# Fitting a minibinder to EthD, mutation by mutation

How does a small protein grip a surface where oily side chains lie beside charged ones? It must cover the nonpolar parts closely without stranding a charge away from water or a partner. That is the problem posed by this site on EthD, an ethyl tert-butyl ether degradation protein from Pseudomonadota.

Target sequence, possibly one domain of the protein: MLVVLGFYRRKPGLSHQEFSDYWTNVHGPMLRDHPDIAPHIKYYVQHHLEPNPSGDMRDIGFDGFSEAWYDSAEDRARVVQSAAFQAIREDEAMFIDLTQTRVSVIDTQRVIIDNR

Starting binder, 71 residues: SYENMTYEEALEALENSDEPAETYVRVVVALHKKAKKEGDEEALADVEDFMKKGGGFEALIELVRKLIEEE

Computed backbone of the complex, before any changes:
């Protein structure tokens, strides 16, 4: 299982709310509804960060981050290099400042507490 | 401002914008919110169909003109 995080900053002309609404209502469905993309993503969550964190919390410089799970690095490579995924990348350029994007792979997940 | 955008204001923004990508995004989001807020089921269906098809800038202008005529 490969778990990938993508951290995004909105384009300068957008409010945080405009970014979040577009991301969920336009961009998200492009992944969910594409027969050559959606079956290859095991889990996809958009984490919309608070625009003005309160208290002692610090702004990390992003408006949100995606969490996407794939069976393997090879499965992810096949999806992101596909012709189908090109439309996804083109749509990112509409609302994301691509110069600020950061991508990371989770090495391990270690559950310490689970009271759910 | 965009939460209360009229269809005529959306059309003007699309026709006069220096920032096409941001304007496209802003108008799509505004139309979607407006249709939901007003409970306009026909407008909402038209906007959501546009969002699903992923039309371009000119298709968005056509959608806005259709919404003006139906209002």
């Amino acid at each position: 299982m490969l778990v990938v995080l993508g951290f995004y900053r909105r384009k300068p002309g957008l409010s945080h709310q405009e970014f979040s609404d577009y991301w969920t209502n336009v961009h998200g469905p492009m992944l969910r509804d594409h027969p050559d993309i959606a079956p290859h993503i095991k889990y996809y969550v958009q984490h919309h960060l608070e625009p003005n964190p309160s208290g002692d919390m610090r702004d990390i410089g992003f408006d949100g981050f995606s969490e996407a799970w794939y069976d393997s690095a090879e499965d992810r490579a096949r999806v992101v290099q596909s012709a189908a995924f090109q439309a996804i990348r083109e749509d990112e350029a509409m609302f994301i400042d691509l110069t600020q994007t950061r991508v990371s792979v989770i090495d391990t997940q270690r559950v310490i507490i689970d009271n759910r | 401002s965009y939460e209360n955008m009229t269809y005529e204001e959306a059309l003007e923004a699309l026709e006069n914008s220096d920032e096409p990508a941001e304007t496209y995004v802003r108008v799509v989001v505004a139309l979607h919110k407006k249709a939901k807020k007003e409970g306009d089921e026909e407008a909402l269906a038209d906007v959501e169909d546009f969002m699903k098809k992923g039309g371009g800038f000119e298709a968005l202008i056509e959608l806005v003109r259709k919404l003006i005529e139906e209002e």

The target's helices present nonpolar surface at Y22, V26, M94 and F95, alongside acidic E18, D21 and D91, while a loop contributes K11 to L14. Each trial mutates the best binder so far, called the parent, and is compared with it. All structures and outcomes are computed, and none comes from an experiment.

## Trial 1

What does V28F do in the binder's second helix?

Prediction: The predicted effect is strongly negative. V28 only grazes target V26, and with phenylalanine there is no reliable bound arrangement. A light contact may not mean there is room for a ring.

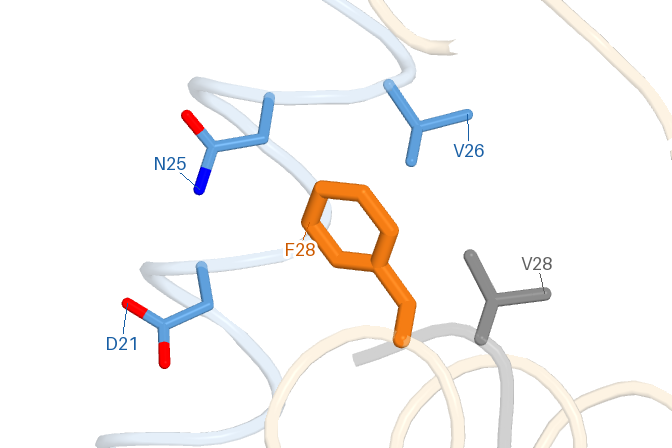
V28F beside target D21, N25 and V26, with the old side chain gray, the new one orange and target residues blue. Only one of the repeated predictions is pictured each time, with dashes for its possible hydrogen bonds; the discussion ignores those that don't recur across predictions.

## Trial 2

How does Y2R+Y24W+V28L fare?

Prediction: It has a large negative effect. In the parent, Y2 rests against target E18, and Y24 against target Y22 and M94. The variant cannot be placed with confidence. Extra bulk at 24 and 28 may crowd the interface, but no mutation is isolated.

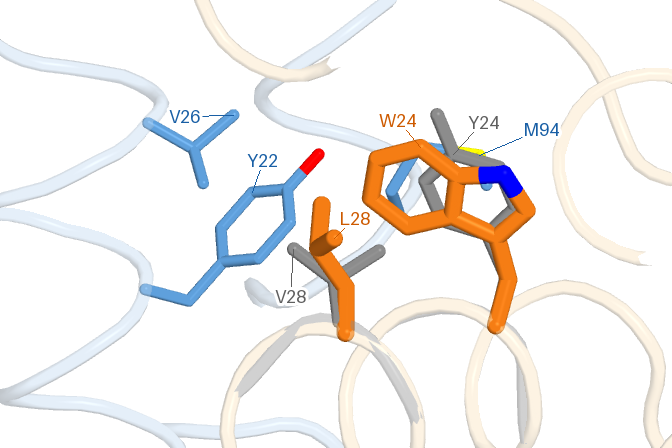
Y24W+V28L with target Y22, V26 and M94.

## Trial 3

What follows from H32N, farther along helix 2?

Prediction: The effect is strongly negative. H32 lies against target N25, and asparagine leaves the complex uncertain. The smaller polar side chain may offer too little packing surface.

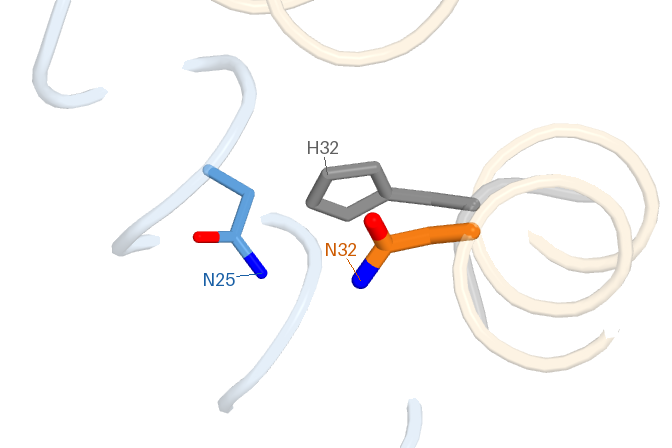
H32N next to target N25.

## Trial 4

What does E48F do in helix 3?

Prediction: A strongly negative effect is predicted, with no dependable placement on the target. E48 has no stable target contact to lose, so the contacts do not explain this result.

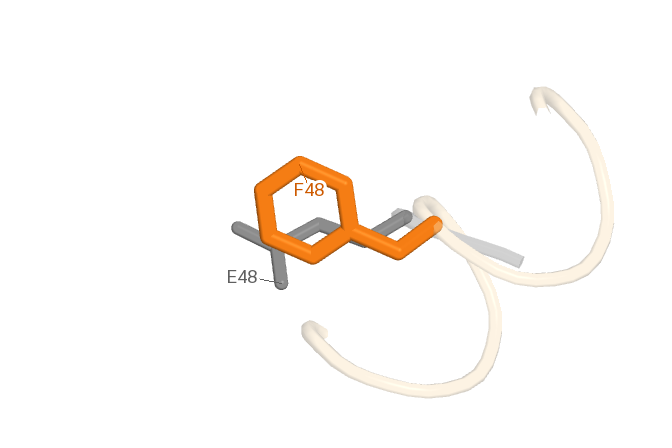
E48F, with no target residue near enough to draw.

## Trial 5

How does the parent respond to Y2S+E3I+V28F?

Prediction: The effect is large and negative, and the docking becomes uncertain. Serine removes the ring that meets target E18, while the binder's neighboring loop residue E3 has no lasting partner. V28F was damaging alone and could suffice here.

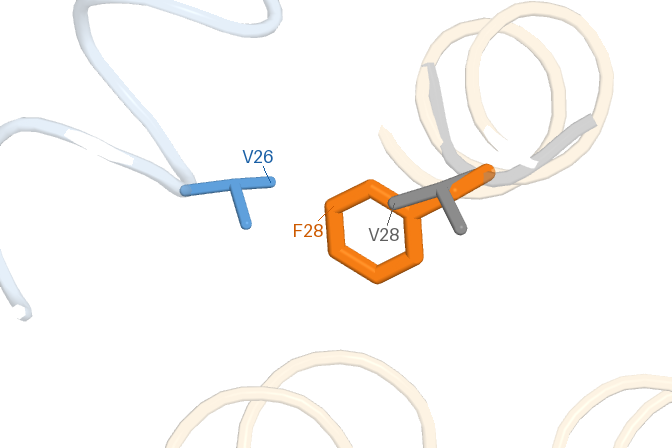
V28F near target V26.

## Trial 6

What about Y2N+E3N, confined to that loop?

Prediction: The predicted effect is strongly negative, with no convincing complex. Of the two original residues, only Y2 steadily touches the target, at E18. Losing its ring is a plausible cause, though the pair is not separated.

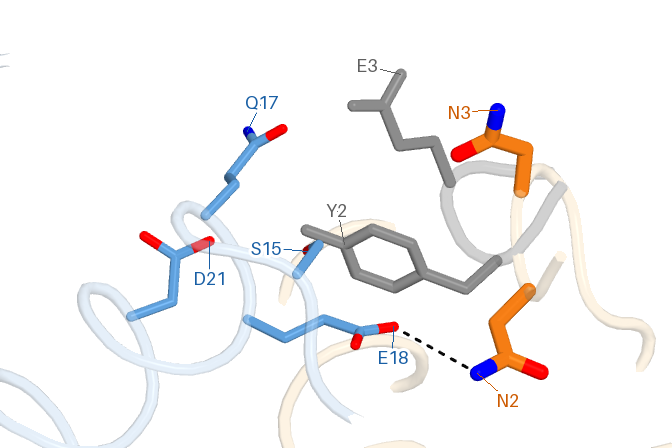
Y2N+E3N with target S15, Q17, E18 and D21.

## Trial 7

What comes of E3R+E22D+M51F?

Prediction: Together they have a strongly negative effect. The parent's E22 lies along target K11, G13 and L14, and its M51 meets target N25 and V26. Shortening one, stiffening the other or reversing the charge at 3 could each explain why the variant finds no secure position.

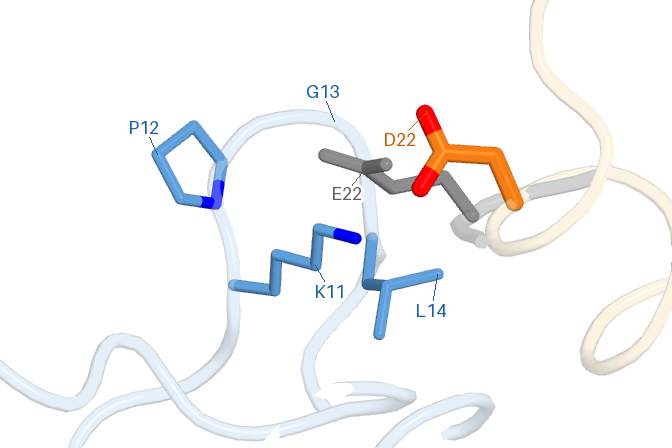
E22D beside target K11, P12, G13 and L14.

## Trial 8

What does A21P+V29M+H32I do to helix 2?

Prediction: The predicted effect is positive, and this becomes the parent. The binder shifts: position 21 moves from target M94 to K11, and position 32 from target N25 to V26, while M29 keeps valine's partners, target D21 and Y22.

Binder V28 now nestles against target Y22 and V26, and binder M51 reaches target M30. In exchange, binder E22 loses target K11 and L14, and binder Y24 loses target Y22. The new nonpolar packing may outweigh those losses, but the credit belongs to the three mutations jointly.

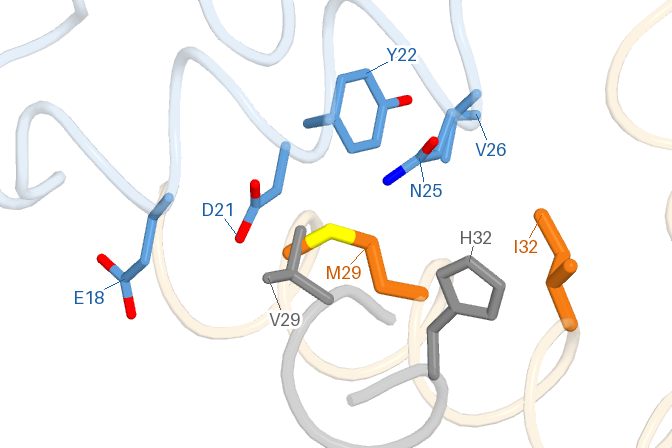
V29M+H32I with target E18, D21, Y22, N25 and V26.

## Trial 9

How does V28M+M51W+G54N compare with this parent?

Prediction: Its effect is strongly negative, and no trustworthy complex emerges. V28 already fits against target Y22 and V26, and M51 against target V26, M30 and D91, so larger replacements may not fit. Replacing G54 could also strain the binder's loop.

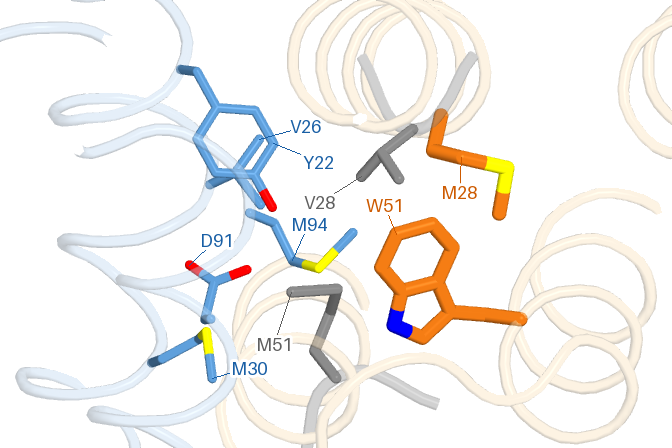
V28M+M51W with target Y22, V26, M30, D91 and M94.

## Trial 10

What happens with V25W+R26K+M29R?

Prediction: A large negative effect results, leaving the binding mode unresolved. All three positions engage the target: V25 touches its L14 and Y22, R26 forms a salt bridge with its E18, and M29 covers its D21 and Y22. Arginine at 29 might suit the nearby acids, but tryptophan at 25 may overfill a snug site.

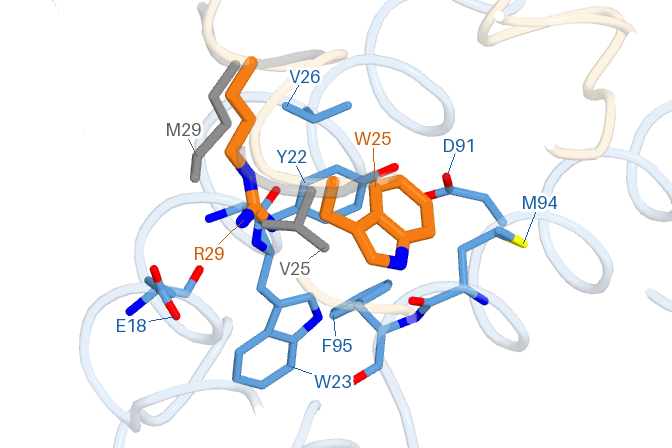
V25W+M29R among target E18, Y22, M94 and F95.

## Trial 11

What does M29H+M51H change?

Prediction: The effect is strongly negative, with no reliable placement. The parent's methionines lie against target D21 and Y22, and against target V26, M30 and D91, respectively. Rigid, polar histidine rings may follow these surfaces less well.

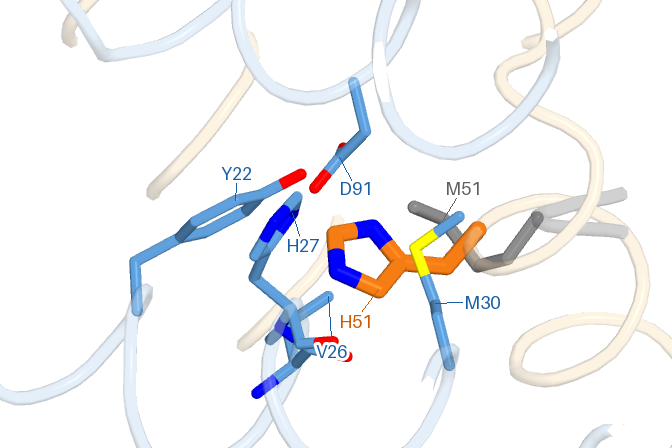
M51H with target Y22, V26, H27, M30 and D91.

## Trial 12

And M51K on its own?

Prediction: This has a positive predicted effect and is carried forward. K51 keeps contact with target V26 and donates a hydrogen bond to the backbone of target N25. Lysine seems to suit this spot by combining a flexible hydrocarbon stem with a polar tip. Elsewhere, binder P21, E22 and Y24 pick up target M94, L14 and Y22, respectively, while binder I32 leaves target V26.

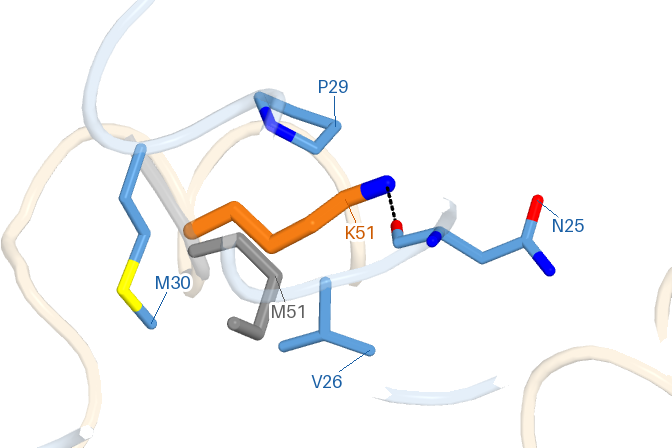
M51K with target N25, V26, P29 and M30.

## Trial 13

What do the charge-preserving swaps E22D+R26K+K51R do?

Prediction: Their effect is strongly negative, and the complex is no longer well defined. In the parent, R26 both pairs with target E18 and hydrogen-bonds to the backbone of target G13, a double role that lysine may not manage. Positions 22 and 51 also change reach, so shape appears to matter beyond charge.

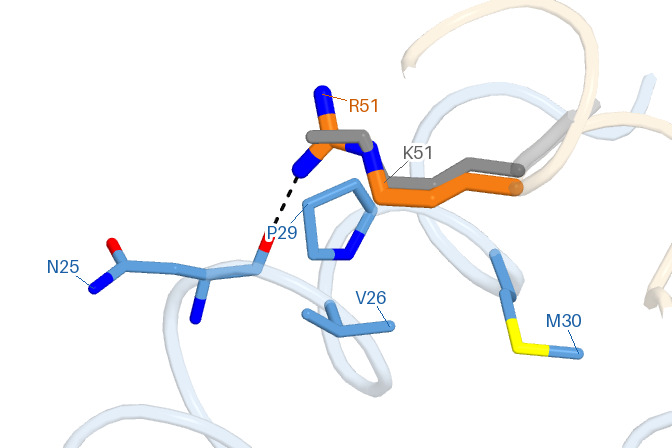
K51R with target N25, V26, P29 and M30.

## Trial 14

How does V28S+M29I+E48G fare?

Prediction: The predicted effect is negative. S28 still meets target Y22 and V26, I29 adds target E18, and G48 removes a like charge near target D33. However, binder P21 and V25 lose target M94, and V25 also loses target F95. Binder Y2 gains a hydrogen bond to target D21, but acidic binder E3 approaches that acid too. The lost nonpolar packing may be the larger cost.

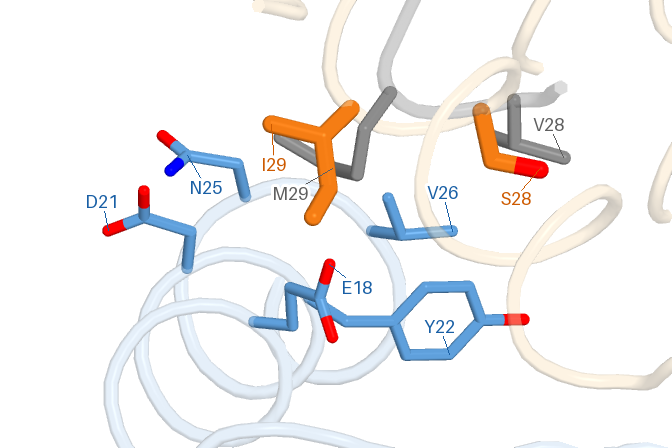
V28S+M29I with target E18, D21, Y22, N25 and V26.

## Trial 15

What results from Y24W+G54M?

Prediction: The effect is large and negative, with no credible docking. Y24 sits against target Y22 and M94, while G54 just brushes target M30 and A87. Either enlargement could obstruct the fit. As in trial 2, Y24W is not tested alone.

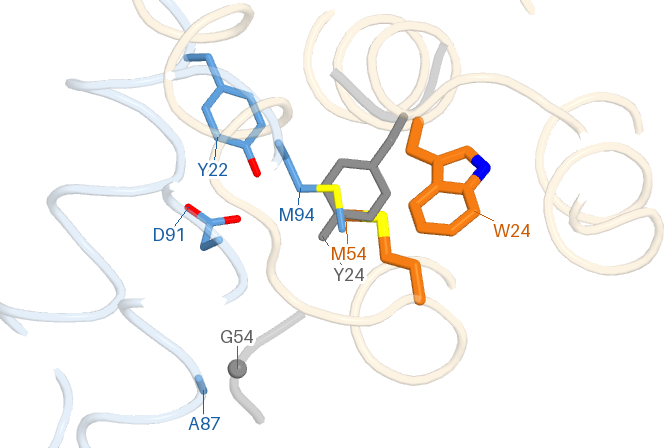
Y24W+G54M with target Y22, A87, D91 and M94.

## Trial 16

What does P21L+V25W+V28W do?

Prediction: It has a strongly negative effect, and the binder's position becomes uncertain. P21 touches target K11 and M94, and the two valines together cover target L14, Y22, V26, M94 and F95. Tryptophans there may hold the helix off the surface.

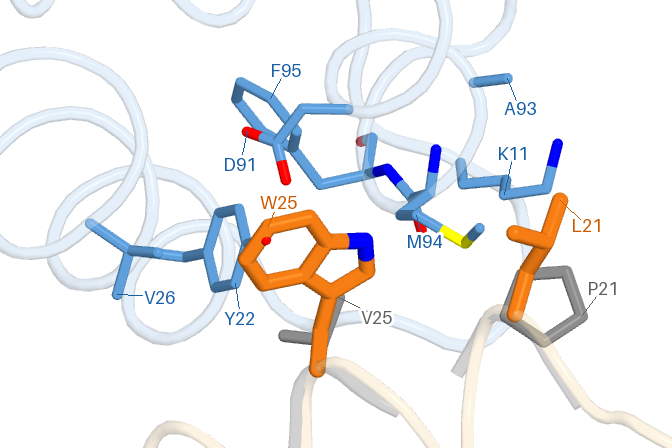
P21L+V25W with target K11, Y22, M94 and F95.

## Trial 17

How does the parent respond to E22L+E48F?

Prediction: The predicted effect is positive, and both mutations are kept. L22 retains target G13 and L14, now with a nonpolar side chain. F48 rests on target P29, replacing an acid that sat near target D33.

Binder K51 moves its hydrogen bond from target N25 to Y22 and adds contact with target M30. Binder M29 gains target E18, while binder Y24 and F57 lose target Y22 and M94, respectively. E48F alone was strongly negative in trial 4, so its value probably depends on the shifted pose or on accompanying mutations.

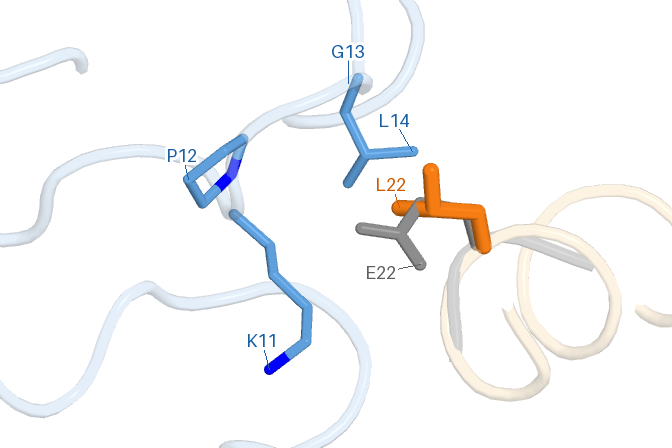
E22L beside target K11, P12, G13 and L14.

## Trial 18

What does E19W do in the loop before helix 2?

Prediction: Its effect is negative. E19 has no persistent target partner, and tryptophan merely skims target P12. The ring probably stays exposed, adding little packing in return for a well-solvated charge.

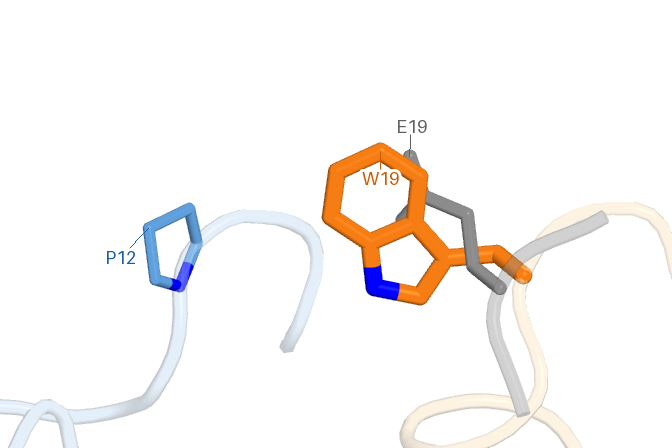
E19W near target P12.

## Trial 19

What comes of V28D+F48V+K51R?

Prediction: A strongly negative effect is predicted. D28 still lies against target Y22 and V26, probably a costly place for a charge. V48 loses target P29. R51 hydrogen-bonds to the backbone of target N25 but gives up lysine's bond to target Y22, packing with target M30 and salt bridge with target D91.

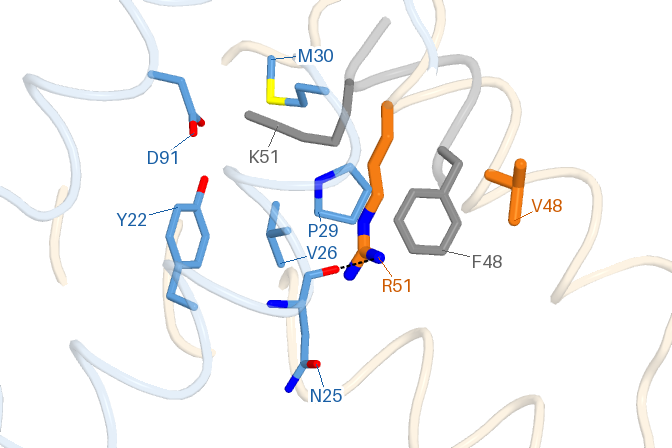
F48V+K51R with target Y22, N25, V26, P29, M30 and D91.

## What does this target want from a binder?

The best design comes from trial 17 and carries A21P+E22L+V29M+H32I+E48F+M51K. The predicted effect relative to the start is strongly positive, and the interface is modelled with confidence.

Final sequence: SYENMTYEEALEALENSDEPPLTYVRVVMALIKKAKKEGDEEALADVFDFKKKGGGFEALIELVRKLIEEE

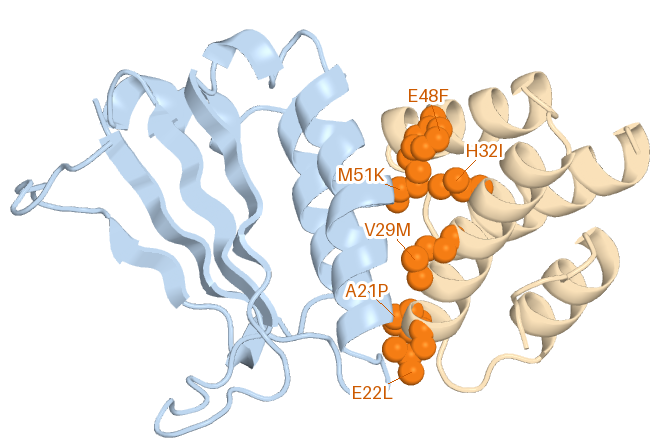
The final complex, with the target pale blue, the binder pale orange and side chains that differ from the start as orange spheres.

The predictions favor a closely fitting, largely nonpolar face on binder helix 2. Compact V25 covers target L14, Y22, M94 and F95, and V28 covers target Y22 and V26. Around them, binder P21 and Y24 meet target M94, L22 lies on target G13 and L14, and flexible M29 spans target E18, D21 and Y22.

They also favor long basic side chains that both pack and bond: R26 with target E18 and the G13 backbone, and K51 with target Y22 and D91. A phenylalanine at binder position 48 can reach target P29, though it appears useful only in the right context.

The predictions argue against large rings at binder positions 19, 25 and 28, polar residues at 28, replacing G54, and assuming that residues of like charge are interchangeable. Most of these lessons come from combined mutations, so they are less certain for any one position than for the combinations tried.